Student: The target is an Imm30 family immunity protein from Psychrobacillus: MNVRSELKKIYSNRLLQSPTEVSEFEKALDNLINLGKTSIITELCMVFDDDTERYEVMFGLVHGIEHLYKESIEEGVYLIALAVPSIIDRAREWMEVLHFRILNHEQVRSIYANELTK
The starting antibody Fv is: VH: QVQLPESGPRLVKPSETLSLTCSVSGESIDIRYHSWTWIRQHPGKGLEWIGNIQYAEPPYYSPSLKTRLTISIDTSKNQFYLRLNSATAADTAVYYCARIKSDREDYPGTPLYMDVWGQGTTVTVSS VL: DIVMTQSPLSLPVTPGEPASISCRSSQSLLNILGRNRLDWYLQKPGQSPQLLIYLGSKRFSGVPDRFSGSGSGTYFTLKISRVEAEDVGVYYCMQSFLAHRTFGQGTKVEIK

Structure prediction before any mutation:
Amino acid sequence: MNVRSELKKIYSNRLLQSPTEVSEFEKALDNLINLGKTSIITELCMVFDDDTERYEVMFGLVHGIEHLYKESIEEGVYLIALAVPSIIDRAREWMEVLHFRILNHEQVRSIYANELTK
Amino acid sequence: QVQLPESGPRLVKPSETLSLTCSVSGESIDIRYHSWTWIRQHPGKGLEWIGNIQYAEPPYYSPSLKTRLTISIDTSKNQFYLRLNSATAADTAVYYCARIKSDREDYPGTPLYMDVWGQGTTVTVSS
Amino acid sequence: DIVMTQSPLSLPVTPGEPASISCRSSQSLLNILGRNRLDWYLQKPGQSPQLLIYLGSKRFSGVPDRFSGSGSGTYFTLKISRVEAEDVGVYYCMQSFLAHRTFGQGTKVEIK
């Protein structure tokens, strides 16, 4: 499996403008999530785009990221936070959705309260 | 016009399960961008959030009630439910259902506010 | 848990006069997008609560413009520029920064 290739594929199809784009997006997402590596979360966050035409399909990315970090929640929070400056203007609504969902994990609240203030 | 009438027994005996129904009219409960909420108000006291549920998502529960609490949806009846096991006198309250509106109309966004409320139903837990 | 503290708890008012209610939270309610996750509700006698203000300062549809919300972070204010008899009831602030929503104790507004 070539992780960089799958990340490029999911990103290039993120606007979900055709059945082909949806199919390629979902296949790449499944491959990346099945790898089970928390380390790719920052790069997966780059895929979010508020201009996507299929919000229900893009929401699968939210669930995929949550699956990846549930075994390493602290690392997941950090990796998501790293992505924010790069995508906040392109994907602000998706970051708010993900942020709200993360804050509702008890473990994460204490981590977030001690968030890096850099 | 969305309406959220609550229904269920007005009297519950201690240790029994408090069960309430909220019937949603005026829109479909399987709309994924709204959440459906239970709020209670003890006699002479303020408002307390119990929990909420969004179609096809795990529910959120108040930590103080979580171990006794189940909130569920039945889309075929367009209803959502509150079940609170092992009721005590401390569960005596007026119970409201409410809709949490999302900032998006097409799919889940960030929750905004509770814009539609039921009329409330009083439940007394008494031996 | 985010604790919400309202002041005053009882507010007798004269019709035509302004009124002000404060709400403090035990932590900031400002989210990553700079939105204040704070709402104001009114419960009139014998009625269900109704929304007045959301996101700290936004007036809900149909709410008279004499109601205004302000503040940010941990301190918020609801103001009624000219109190009317229909404004009596209990006012609640509520945080929605977390799914575990918490309300202030309520401020009972009465005509004096």

Tutor: All structures and binding outcomes here are computed, and none has been checked by experiment.

Student: Numbering each chain sequentially, if we swap in light F97S, does the binder hold the target any differently?

Tutor: Yes, it is predicted to lose much of its hold. F97, in CDR-L3, rests against target L103, and with serine no reliable pose emerges. A small polar side chain probably cannot replace that hydrophobic surface.

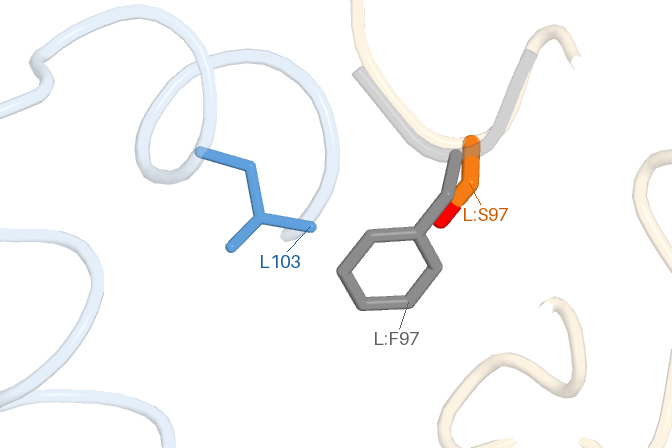
Light F97S beside target L103, with the old side chain gray, the new one orange and target residues blue. In every panel, a dashed line is a polar contact in that particular model; a bond that most other predictions lack is treated as absent in the text.

Student: Is heavy R104F likely to hurt the interaction?

Tutor: Yes, the prediction is much worse. R104, in CDR-H3, lies against target Y55. Phenylalanine could in principle stack on a tyrosine, yet this candidate has no trustworthy pose. Arginine's charge or flexibility may matter.

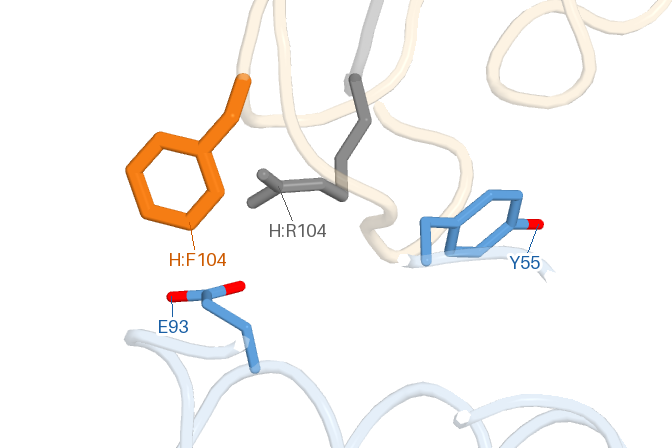
Heavy R104F with target Y55 and E93.

Student: Does heavy I100E gain or lose affinity compared with the reference?

Tutor: It loses predicted affinity. Neither residue at this CDR-H3 position makes steady contact with the target. Elsewhere, heavy R104 picks up target E93, and light R37 forms a salt bridge with target E96. Those gains don't explain the loss; perhaps isoleucine supports the loop's shape.

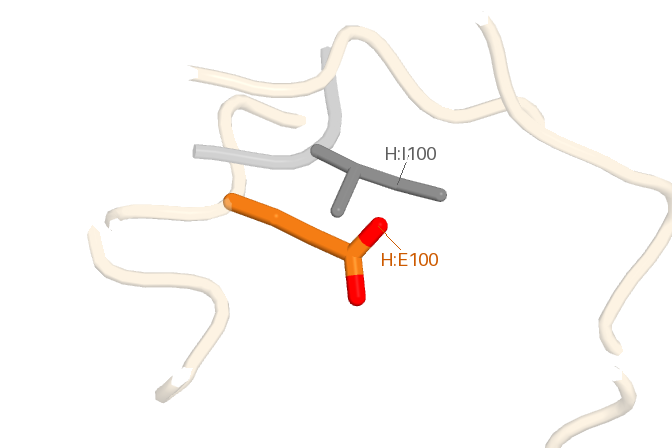
Heavy I100E, with no target residue near enough to be drawn.

Student: Does heavy R104Y change the binder's hold?

Tutor: Yes, the modelled hold is far weaker. Arginine's contact with target Y55 gives way to an uncertain pose, as with phenylalanine. Adding a hydroxyl to the ring doesn't help, which suggests that a flexible cation suits a site near acidic target E93.

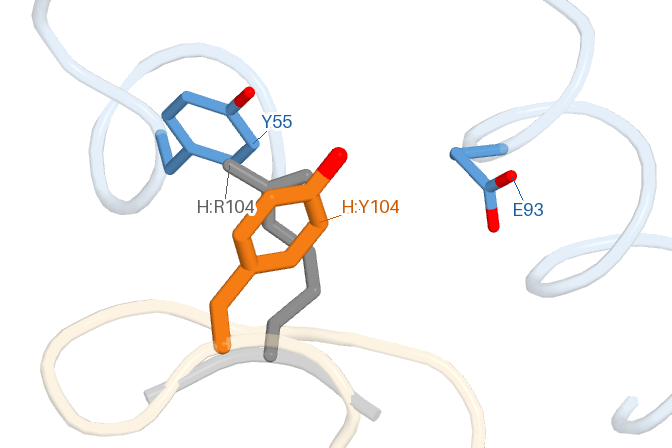
Heavy R104Y with target Y55 and E93.

Student: Would heavy D103E hurt the interaction?

Tutor: No, it is predicted to help, and this candidate becomes the reference. D103, in CDR-H3, sits near the like charges of target E93 and E96, whereas glutamate is close only to E96. The longer side chain may ease the repulsion. Heavy Y107 also gains target W94 and light F97 gains target H99, although light R35 gives up its salt bridge to target E93.

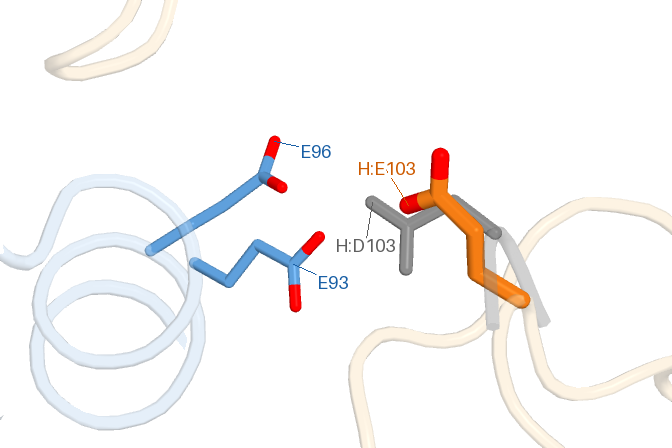
Heavy D103E with target E93 and E96.

Student: Does heavy Y107R gain or lose affinity?

Tutor: It loses a great deal of predicted affinity. Y107, in CDR-H3, nestles against target Y55, E56, F59 and W94, while the arginine candidate finds no dependable pose. This largely aromatic patch seems to favor a ring, despite the acids nearby.

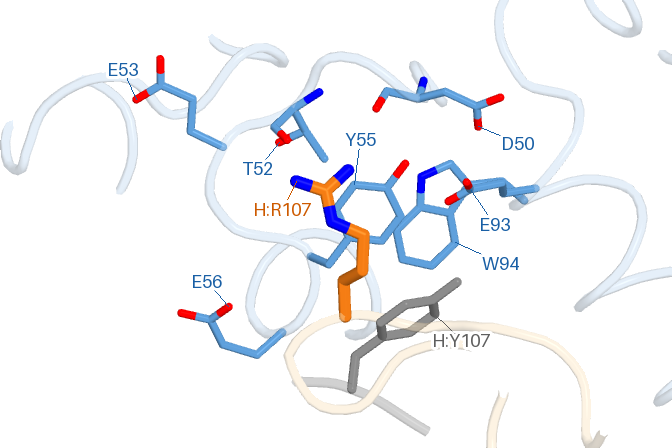
Heavy Y107R laid onto the earlier design's pose, with target residues including Y55, E56 and W94.

Student: With light N31Q, does the binder hold on differently?

Tutor: Yes, far less well in the prediction. N31, in CDR-L1, hydrogen-bonds to target E96. Glutamine keeps the amide, but the complex cannot be placed with confidence. The extra length may spoil the bond's geometry.

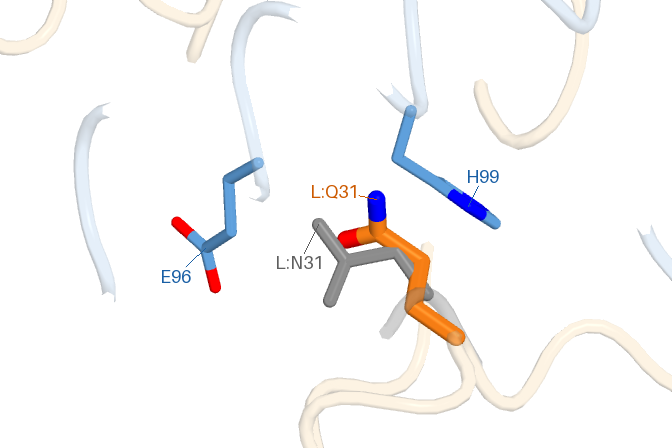
Light N31Q with target E96 and H99.

Student: Is light A99H likely to hurt?

Tutor: Yes, the computed interaction suffers badly. A99, in CDR-L3, tucks against target F100 while its backbone hydrogen-bonds to target N104. Histidine yields no convincing pose, plausibly because its ring is too bulky for so close an approach.

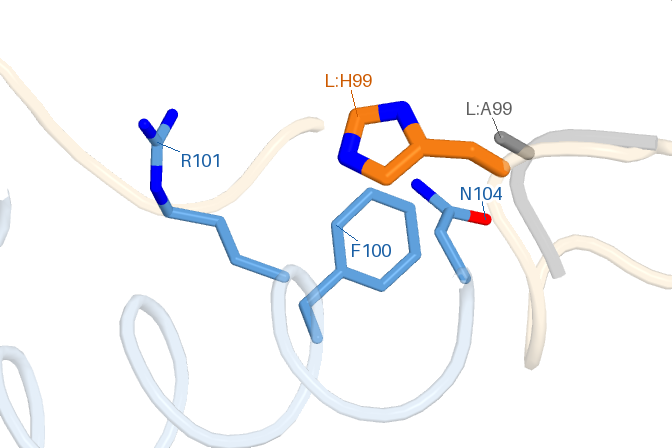
Light A99H with target F100, R101 and N104.

Student: What happens to affinity with heavy E57Q?

Tutor: Predicted affinity falls sharply. E57, in CDR-H2, makes a hydrogen bond to target H63 and a salt bridge with target R101. Glutamine is nearly the same shape but neutral, and leaves the pose unresolved, so the negative charge appears important.

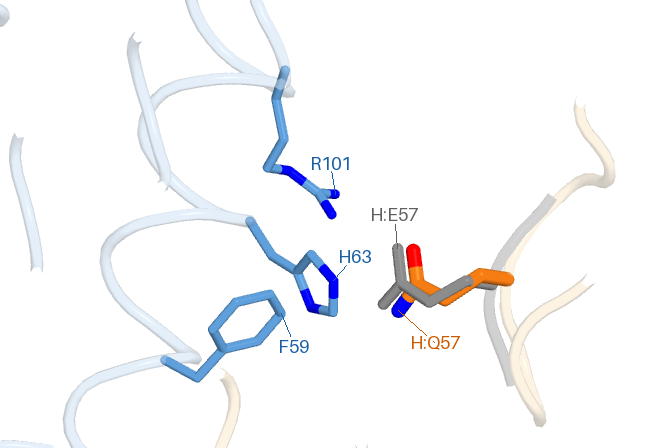
Heavy E57Q laid onto the earlier design's pose, with target F59, H63 and R101.

Student: If we swap in light A99V, is the hold any different?

Tutor: Yes, it is predicted to be much weaker. Valine keeps the contact with target F100 and the backbone bond to target N104, and also presses against N104. The contacts alone don't explain the drop, but together with histidine it suggests there is little room beyond a methyl group.

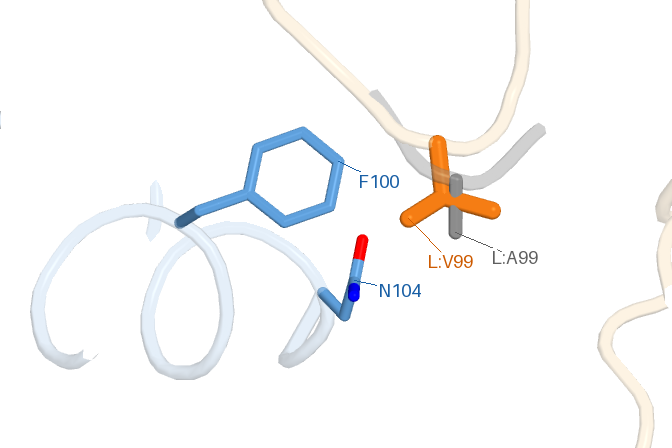
Light A99V with target F100 and N104.

Student: Would light F97L hurt the interaction?

Tutor: Yes, it is expected to. In the reference, F97 touches target H99 and L103. Leucine keeps only L103, and heavy Y107 loses target F59. The setback is milder than with serine, so hydrophobic bulk probably does part of the job and the ring adds reach.

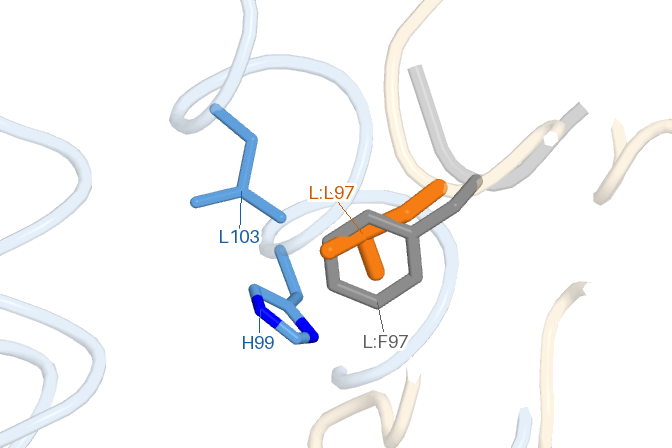
Light F97L with target H99 and L103.

Student: Does light L98R gain or lose affinity?

Tutor: It loses heavily in the prediction. L98, in CDR-L3, leans on target L103 and R109, and with arginine no pose is credible. The mutation likely sacrifices hydrophobic packing while bringing positive charges together.

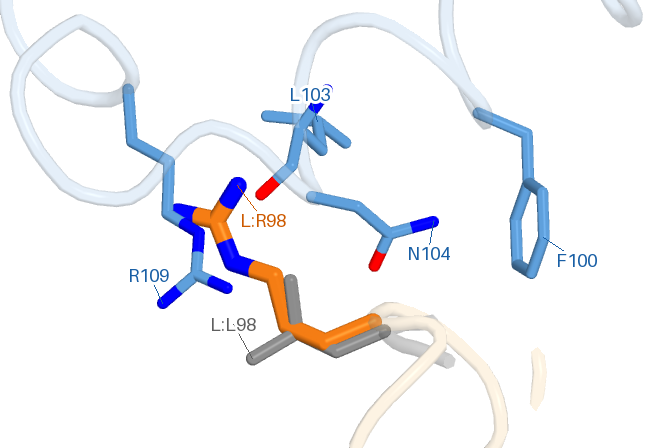
Light L98R laid onto the earlier design's pose, with target F100, L103, N104 and R109.

Student: Does light L33V alter the hold?

Tutor: Yes, it is predicted to hold on better, and becomes the reference, with heavy D103E retained. L33, in CDR-L1, contacts target I88, R92 and E96. Valine lets go of I88, keeps the others and adds a backbone hydrogen bond to R92, while light R35 stops packing against target E96. The shorter side chain may let the backbone settle closer.

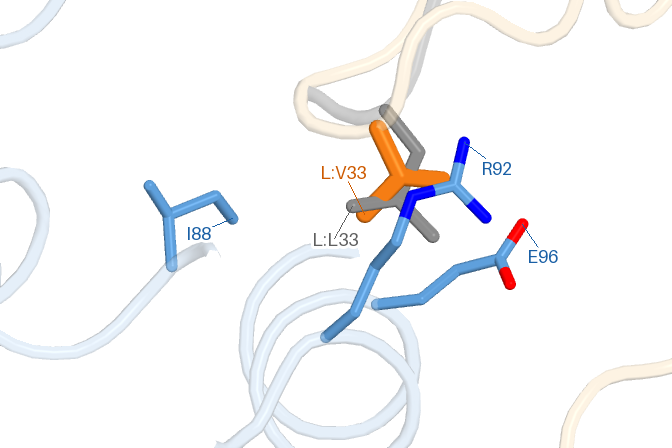
Light L33V with target I88, R92 and E96.

Student: Is heavy P108I likely to hurt?

Tutor: Yes, predicted binding weakens. P108, in CDR-H3, sits against target F59, but isoleucine meets target Y55 instead. Heavy R104 loses target Y55, heavy Y107 loses target F59, and heavy E103 nears the like charge of target E93. There are gains, including a salt bridge from heavy K66 to target E106, but they don't compensate. Proline probably holds the loop in register.

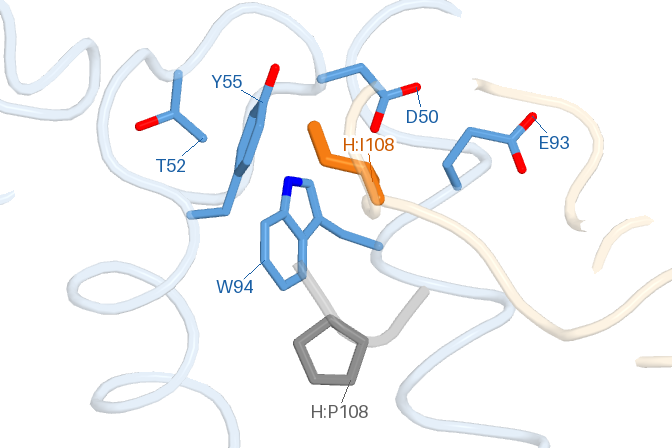
Heavy P108I, with the old binder laid onto the new pose and target residues including Y55, E93 and W94.

Student: Does heavy G109T gain or lose affinity?

Tutor: It loses predicted affinity. Glycine and threonine both just graze target V97 from CDR-H3. Heavy Y107 loses target V97, and light I32 trades target L116 for A81, while light V33 gains target I88 and M95. These mixed changes give no clear cause, though the loop may need glycine's backbone freedom.

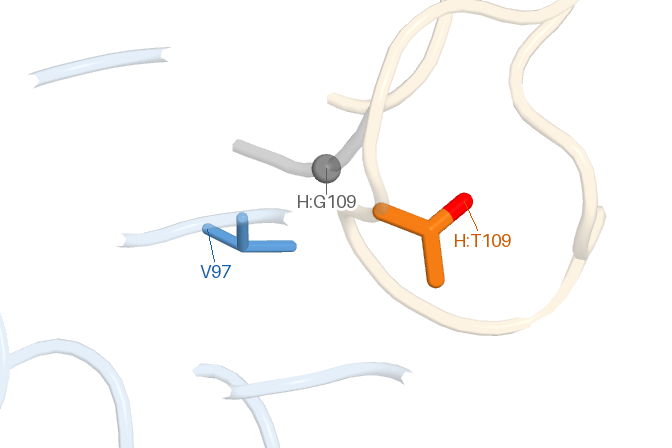
Heavy G109T with target V97.

Student: Which design is best overall?

Tutor: The one carrying heavy D103E and light L33V. It is predicted to bind far better than the start, with moderate confidence in the interface. Its sequence is: VH: QVQLPESGPRLVKPSETLSLTCSVSGESIDIRYHSWTWIRQHPGKGLEWIGNIQYAEPPYYSPSLKTRLTISIDTSKNQFYLRLNSATAADTAVYYCARIKSEREDYPGTPLYMDVWGQGTTVTVSS VL: DIVMTQSPLSLPVTPGEPASISCRSSQSLLNIVGRNRLDWYLQKPGQSPQLLIYLGSKRFSGVPDRFSGSGSGTYFTLKISRVEAEDVGVYYCMQSFLAHRTFGQGTKVEIK

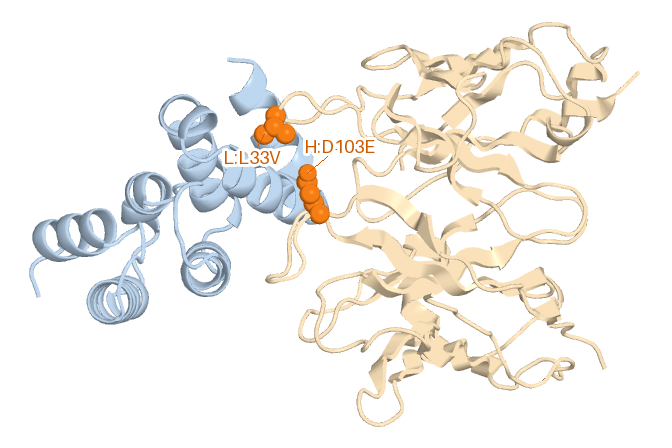
The whole final complex, with the target pale blue, the binder pale orange and the side chains that differ from the start as orange spheres.

Student: What does this target want from a binder?

Tutor: The predictions favor matching each patch of its helical surface closely. Around target Y55, F59 and W94, they favor arginine at heavy 104 and tyrosine at heavy 107, with heavy P108 and G109 probably shaping the loop, as may heavy I100. Target H63 and R101 call for an acid at heavy 57.

Near target E96, they favor a short amide at light 31 and glutamate over aspartate at heavy 103, while light R35 supplies a salt bridge. Beside target R92, valine at light 33 is preferred to leucine. Along target F100, L103, N104 and R109, they favor an aromatic ring at light 97, leucine at light 98 and little alanine at light 99.

They disfavor rings at heavy 104, arginine at heavy 107 or light 98, an acid at heavy 100 and added bulk at light 99. Even conservative mutations need care: the predicted gains come from changing a side chain's length by one carbon, yet the same small step at light 31 is very costly.